User: The target is an excisionase from Hyphomonas sp., possibly one domain of it: MDDVIERLERIERLLAEQAAQPRYLDTRQASELTGIATVTLERWRVDGEGPPYVKLGRLVKYRTTDLHEFMGARLFGST
The starting binder is a nanobody: DVQLQESGGGLVQAGGSLRLSCAASGSVSDFFYMGWWRQAPGKEREFVARIFRSGVINLADSVKGRFTISIDSAENTLALQMNRLKPEDTAVYYCFARRDGSYWGQGTQVTVSS

Backbone model:
């Protein structure tokens, strides 16, 4: 019984680690993931609000893990 | 309660450099992000730079390549290194931190003469 529980816990940990792997999304993909409109994400970049992003020249990418952390903070923190 | 205190402002010639510091009463590692905003007379407060707990840095386009933001965990401070300053950088610079709420410092004046 304890061996089965340990195996299940190991599998859950491995799945959580894999789900936490960084992935880079463009603004449209970030909008689809978060439900936040693309124009809002764009405005936030100018205003210094919203999730962190990586900018390479004109390319803007969001790390999926940063989007998840931002969404979690919005649910628990005040504006 | 979180208190933020800016220092390092002053008068500098165009092309010069200044380093702003912001001392925090709480641990800097507890904030989702910290950053700098600035306000010139008659203008709205505008974003300058942010550094996130993850280490990601976002800079306004107007300061990219000239300003560097960093956290010194040992001194529990946020810093803004400002190089190649322009008269357009003249403003009151405010330290900001985001945790369970939003916290602002009182501001420090930066004046860039031509």
């Amino acid at each position: 019984m304890d061996d089965v529980i340990e195996r299940l816990e190991r599998i859950e940990r491995l799945l959580a680690e894999q789900a936490a792997q960084p992935r880079y999304l463009d603004t449209r993909q970030a909008s689809e993931l978060t439900g936040i409109a693309t124009v809002t994400l764009e405005r936030w970049r100018v205003d210094g609000e919203g999730p962190p992003y990586v900018k390479l020249g004109r390319l803007v990418k969001y790390r999926t893990t940063d989007l998840h952390e931002f969404m979690g903070a919005r649910l628990f923190g005040s504006t | 309660d979180v208190q933020l205190q800016e220092s390092g402002g002053g008068l500098v010639q165009a092309g010069g450099s200044l380093r702003l510091s912001c001392a925090a009463s709480g641990s800097v590692s507890d904030f989702f992000y910290m950053g700098w905003w600035r306000q010139a007379p008659g203008k709205e407060r505008e974003f300058v730079a942010r550094i996130f707990r993850s280490g990601v840095i976002n800079l306004a386009d107007s300061v990219k390549g000239r300003f560097t933001i960093s956290i010194d965990s040992a001194e529990n401070t946020l810093a803004l290194q400002m190089n190649r300053l322009k008269p357009e950088d003249t403003a009151v610079y405010y330290c900001f931190a985001r945790r369970d709420g939003s916290y602002w410092g009182q501001g420090t004046q930066v004046t860039v003469s031509s």
Where do they meet?

Model: Numbering runs sequentially along each chain, without an antibody scheme. Binder Trp37, Phe47 and Arg50 meet the target's Asp47 to Gly50 stretch. The binder's CDR2 loop covers target Pro52 and Tyr53, while binder Arg53 and Asp61 form salt bridges with target Glu69 and Lys55, respectively. All structures and outcomes here are computed, and none has been measured experimentally.

User: What do the binder mutations R50N and V56N do?

Model: The modelled interaction gets far weaker, with no reliable pose. In CDR2, Arg50 hydrogen-bonds to the backbone of target Gly48, Glu49 and Gly50, and Val56 rests on target Pro52. Asparagine is probably too short to replace that arginine.

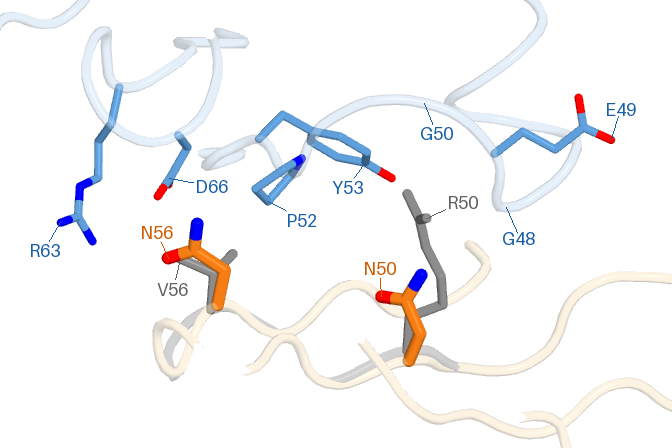
R50N and V56N are overlaid on the earlier pose near target Gly48 and Pro52, with old side chains gray, new ones orange and target residues blue. Here and below, any dashes link polar atoms that lie close in one sampled model; the text follows the consensus of the predictions, so the two can differ.

User: And F32Y with S54E?

Model: Predicted binding is much weaker, and placement becomes uncertain. Phe32 in CDR1 lies against target Ala73, and Ser54 in CDR2 grazes target Asp66, which might repel a glutamate.

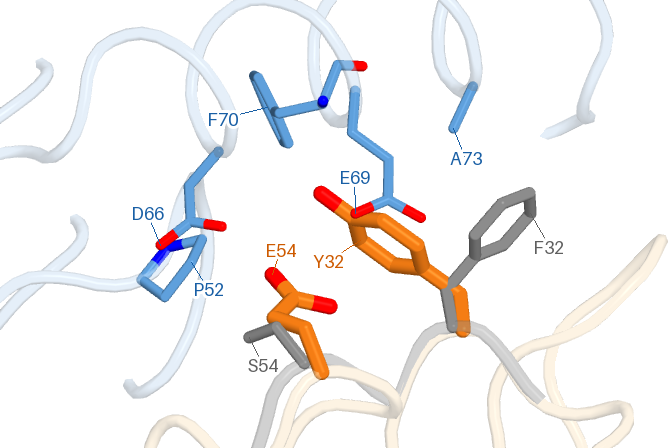
F32Y and S54E are overlaid on the earlier pose near target Asp66 and Ala73.

User: What about R98Y and S102Q in CDR3?

Model: They greatly weaken the modelled interaction and leave no dependable pose. Arg98 only brushes target Gly77 and Ser78, and Ser102 has no lasting contact, so the contacts don't explain this.

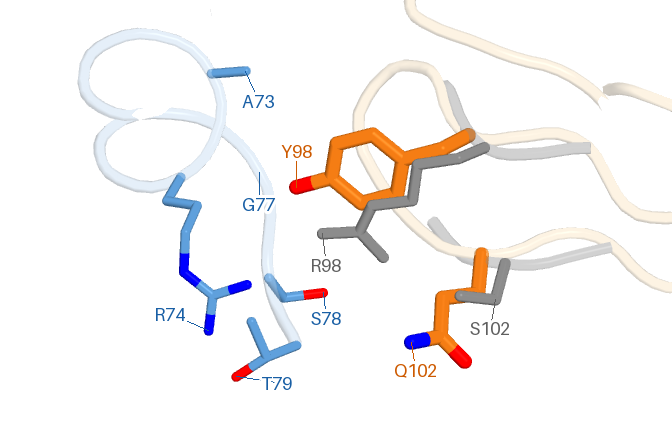
R98Y and S102Q are shown with target Gly77 and Ser78.

User: L59E and R98K?

Model: The modelled interaction gets stronger, and both mutations carry forward. Position 59 in CDR2 still skims target Tyr53, Lys98 now brushes target Thr79, and binder Phe32 loses its packing on target Ala73. None of this clearly accounts for the gain.

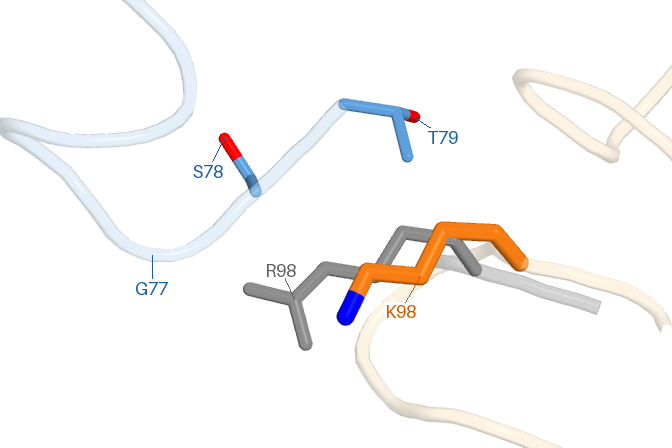
R98K is shown with target Gly77, Ser78 and Thr79.

User: What if R53D and E59Y are added in CDR2?

Model: Predicted binding falls far below the best design so far, with no clear pose. Glu59 hardly meets target Tyr53, but Arg53 pairs with target Glu69, and aspartate would likely turn that attraction into repulsion.

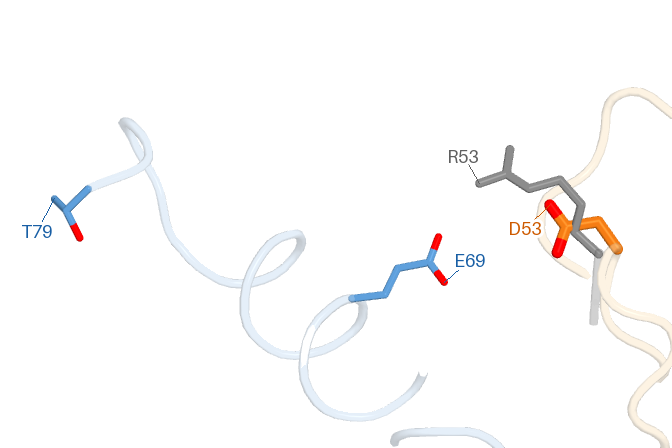
R53D is shown with target Glu69 and Thr79.

User: How about S54N and V56T?

Model: This pair strengthens the modelled interaction and joins the best design so far. Asn54 hydrogen-bonds to target Asp66, which serine scarcely reaches. Thr56, shaped like valine but bearing a hydroxyl, stays on target Pro52 and adds a hydrogen bond to target Arg63. Either or both may help.

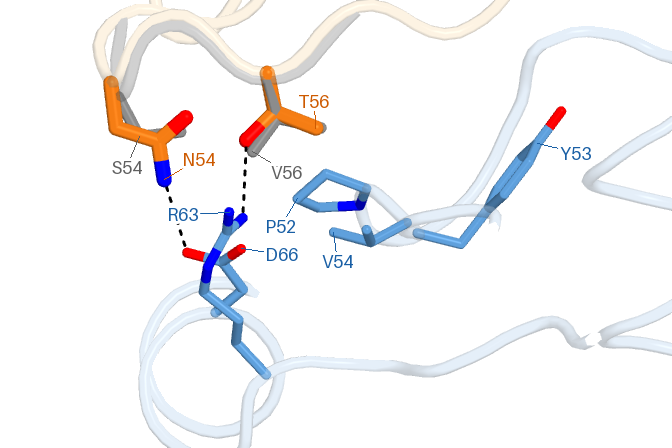
S54N and V56T are shown with target Pro52, Arg63 and Asp66.

User: F32L and F52I?

Model: The computed interaction is far weaker. Phe32, back against target Ala73 in the best design so far, gives way to a leucine with no stable contact. Ile52 in CDR2 still meets target Pro52, though perhaps less snugly than a flat aromatic ring.

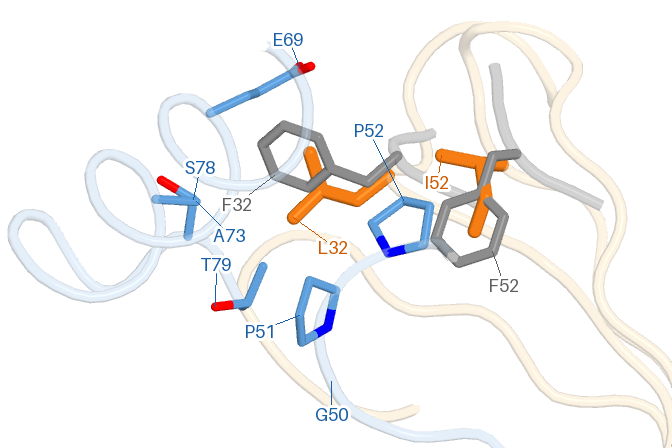
F32L and F52I are shown with target Pro52 and Ala73.

User: What happens with R50T and F52R?

Model: Predicted binding weakens sharply, and no trustworthy pose emerges. Threonine probably cannot span the target backbone as Arg50 does, while Arg52 removes the ring covering target Pro52.

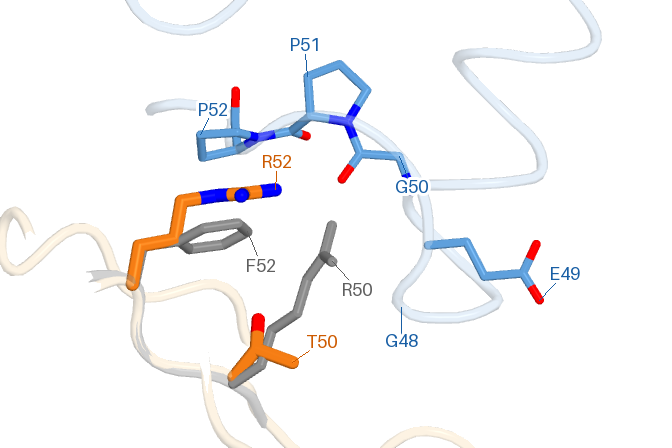
R50T and F52R are overlaid on the earlier pose near target Gly48 to Pro52.

User: And N54D with T56Q?

Model: The modelled interaction gets much weaker. Asp54 gains a salt bridge to target Arg63, but trades its hydrogen bond to target Asp66 for a close approach of like charges. Gln56 stays on target Pro52 and bonds to target Asp66 instead of Arg63. Repulsion may outweigh the new contacts.

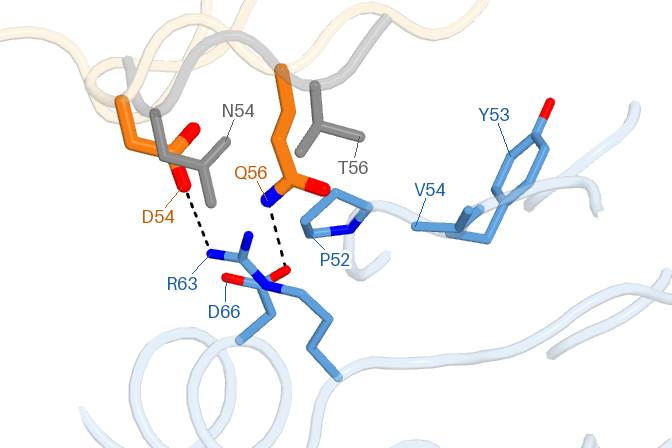
N54D and T56Q are shown with target Pro52, Arg63 and Asp66.

User: R50Y and N58D?

Model: This variant is predicted to bind far more weakly, with its position unresolved. Both original residues hydrogen-bond to target backbone, with Asn58 in CDR2 holding target Tyr53. Tyrosine lacks arginine's multiple donors and aspartate lacks asparagine's amide, so either could disrupt the site.

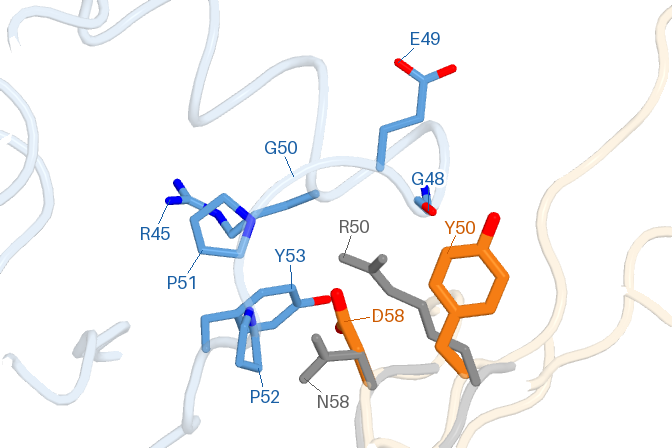
R50Y and N58D are overlaid on the earlier pose near target Gly48 to Tyr53.

User: What do F32Y and D100N do?

Model: The modelled interaction grows stronger, and both are kept. Tyr32 lies against target Glu69 instead of Ala73. In CDR3, Asp100 has no lasting contact by this stage, whereas Asn100 grazes target Ser78. Ring placement or shedding a negative charge might help, and the earlier loss with F32Y now seems more likely to reflect S54E.

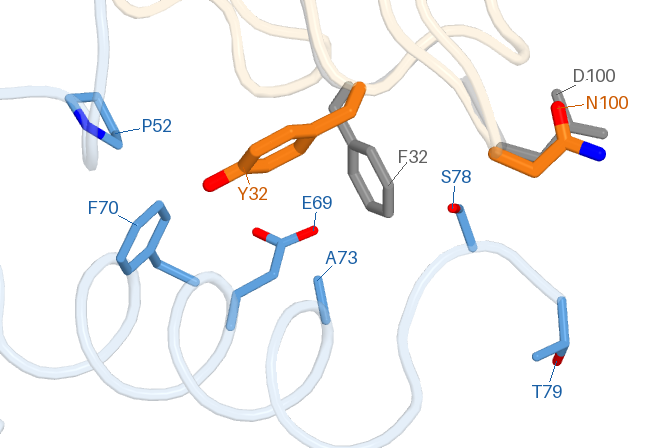
F32Y and D100N are shown with target Glu69, Ala73 and Ser78.

User: How about F52Y and T56H?

Model: Computed binding is much weaker, without a credible pose. Phe52 and Thr56 both sit on target Pro52, so larger replacements may crowd it and break threonine's bond to target Arg63.

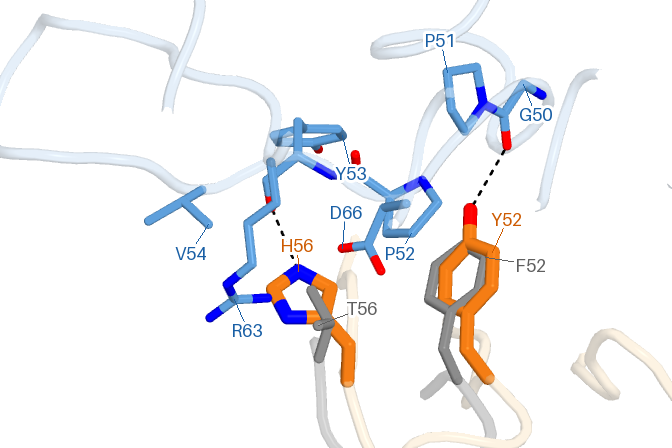
F52Y and T56H are shown with target Pro52 and Arg63.

User: And F52Y with G101L?

Model: Again the modelled interaction is far weaker. Tyr52 stays on target Pro52 and bonds to the backbone of target Gly50, while binder Arg50 adds a backbone bond to target Pro51. Position 101 in CDR3 makes no steady contact either way. The contacts leave the loss unexplained.

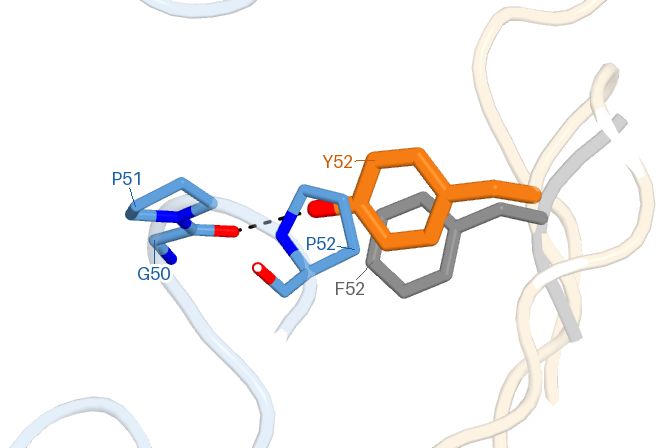
F52Y is shown with target Gly50, Pro51 and Pro52.

User: Y32L and N100L?

Model: Predicted binding weakens. Leu32 gives up tyrosine's packing against target Glu69, while Leu100 skims target Ser78 as asparagine does. The missing ring is the likelier cause.

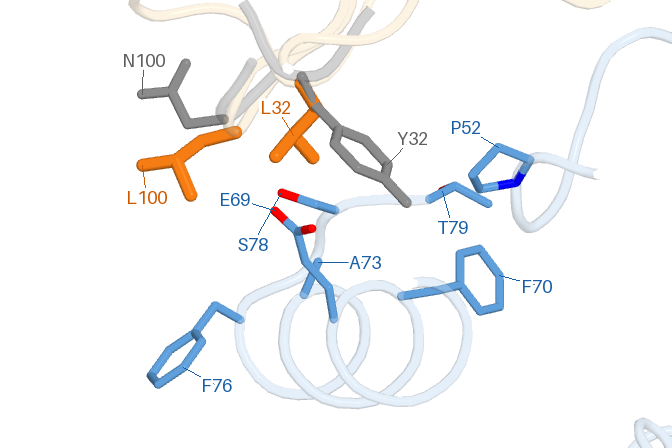
Y32L and N100L are shown with target Glu69 and Ser78.

User: What about F52M and E59F?

Model: They make the modelled interaction much weaker. Met52 still meets target Pro52, and Phe59 remains marginal at target Tyr53. However, binder Arg50 lets go of target Glu49 and bonds to the backbone of target Pro51, suggesting that Phe52 helps position it.

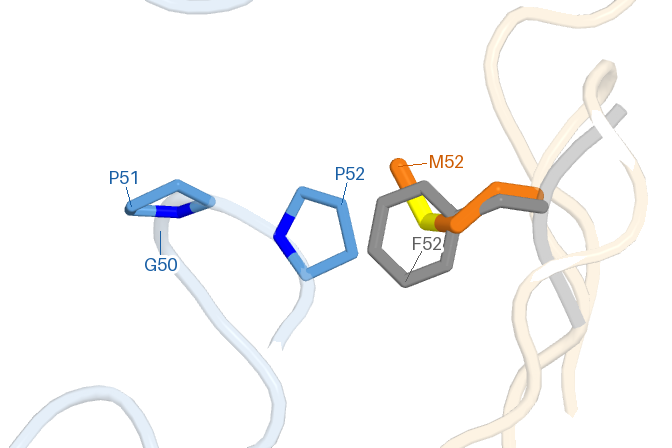
F52M is shown with target Gly50, Pro51 and Pro52.

User: R50H with F52M?

Model: A far weaker interaction is predicted, with no settled pose. Histidine probably falls short of arginine's bonds along target Gly48 to Gly50, and methionine offers target Pro52 no aromatic face.

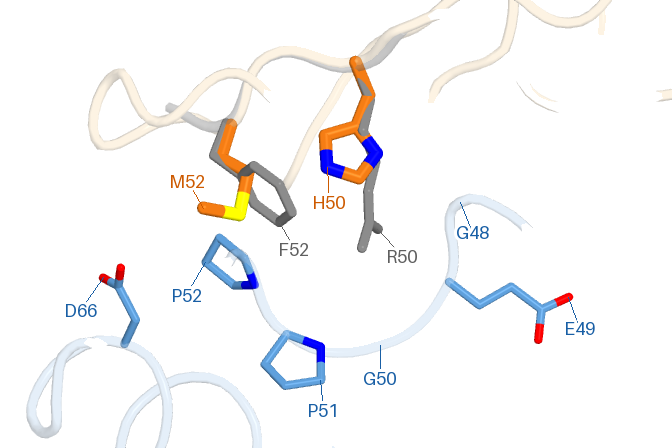
R50H and F52M are overlaid on the earlier pose near target Gly48 to Pro52.

User: How do N54L and N100D fare?

Model: The modelled interaction gets weaker. Leu54 cannot hydrogen-bond to target Asp66 and merely brushes target Glu69. Asp100 restores a negative charge with only glancing contact at target Gly77 and Ser78. Either change could contribute.

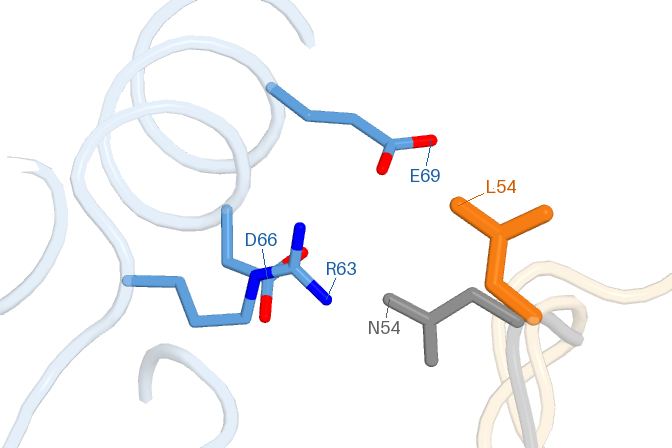
N54L is shown with target Arg63, Asp66 and Glu69.

User: R53L and T56S?

Model: Computed binding is weaker. Leu53 loses the salt bridge to target Glu69, and Ser56 stays on target Pro52 but no longer bonds to target Arg63. Threonine's methyl group may help aim its hydroxyl.

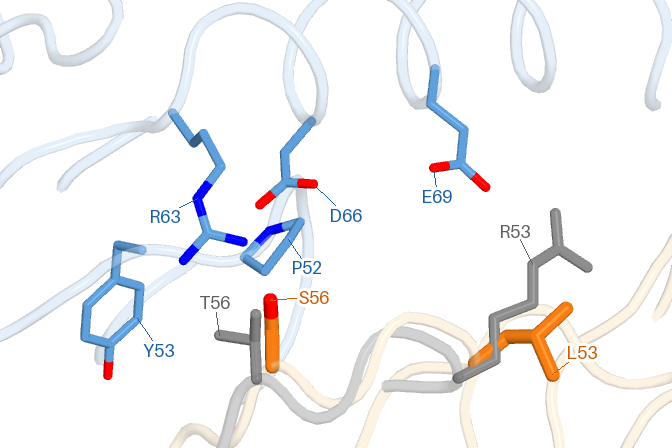
R53L and T56S are shown with target Pro52, Arg63 and Glu69.

User: And R50I with R53V?

Model: The modelled interaction weakens greatly, and the binder cannot be placed reliably. These hydrophobic side chains can supply neither the bonds to target Gly48 through Gly50 nor the salt bridge to target Glu69.

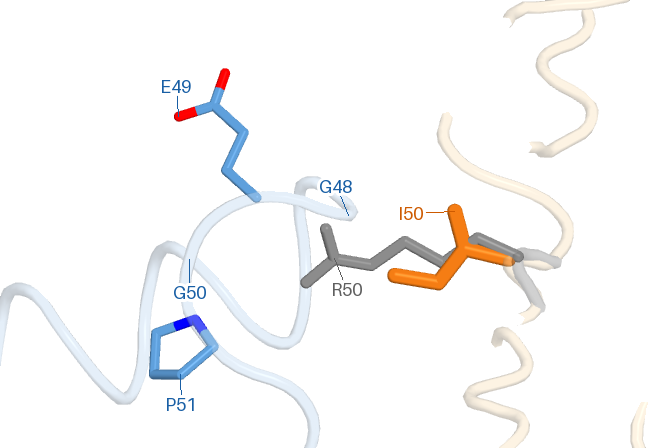
R50I is overlaid on the earlier pose near target Gly48 to Pro51.

User: Which design is best overall?

Model: It carries F32Y, S54N, V56T, L59E, R98K and D100N: DVQLQESGGGLVQAGGSLRLSCAASGSVSDFYYMGWWRQAPGKEREFVARIFRNGTINEADSVKGRFTISIDSAENTLALQMNRLKPEDTAVYYCFAKRNGSYWGQGTQVTVSS
Its predicted binding is far stronger than the starting design's, with moderate confidence in the interface.

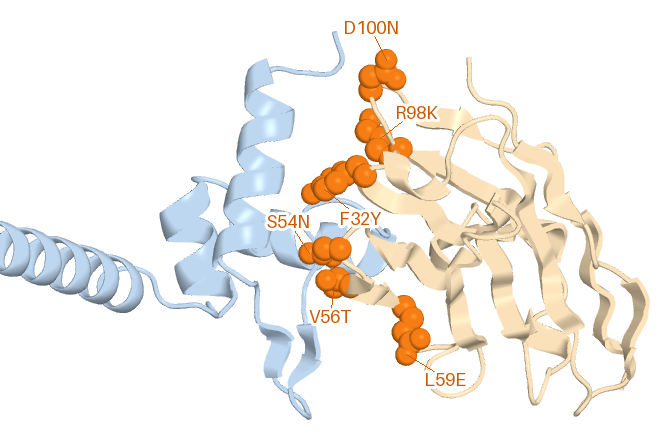
The final complex shows the target in pale blue, the binder in pale orange and the mutated side chains as orange spheres.

User: What does this target want from a binder?

Model: The predictions favor a CDR2 core with Arg50 bonding along the target's Gly48 to Gly50 backbone, Phe52 on target Pro52, Arg53 paired with target Glu69, and Asn58 on target Tyr53. Neutral polar Asn54 and Thr56 suit target Asp66 and Arg63, and aromatic Tyr32 suits the helix at target Glu69. The binder's framework residues Trp37, Phe47 and Asp61 add contacts, though no variant tests them.

Because the mutations come in pairs, individual roles are inferred. Still, the predictions argue against replacing either arginine, substituting Phe52 even with tyrosine, placing acids at binder positions 53, 54 or 58, enlarging position 56, or using leucine at 32.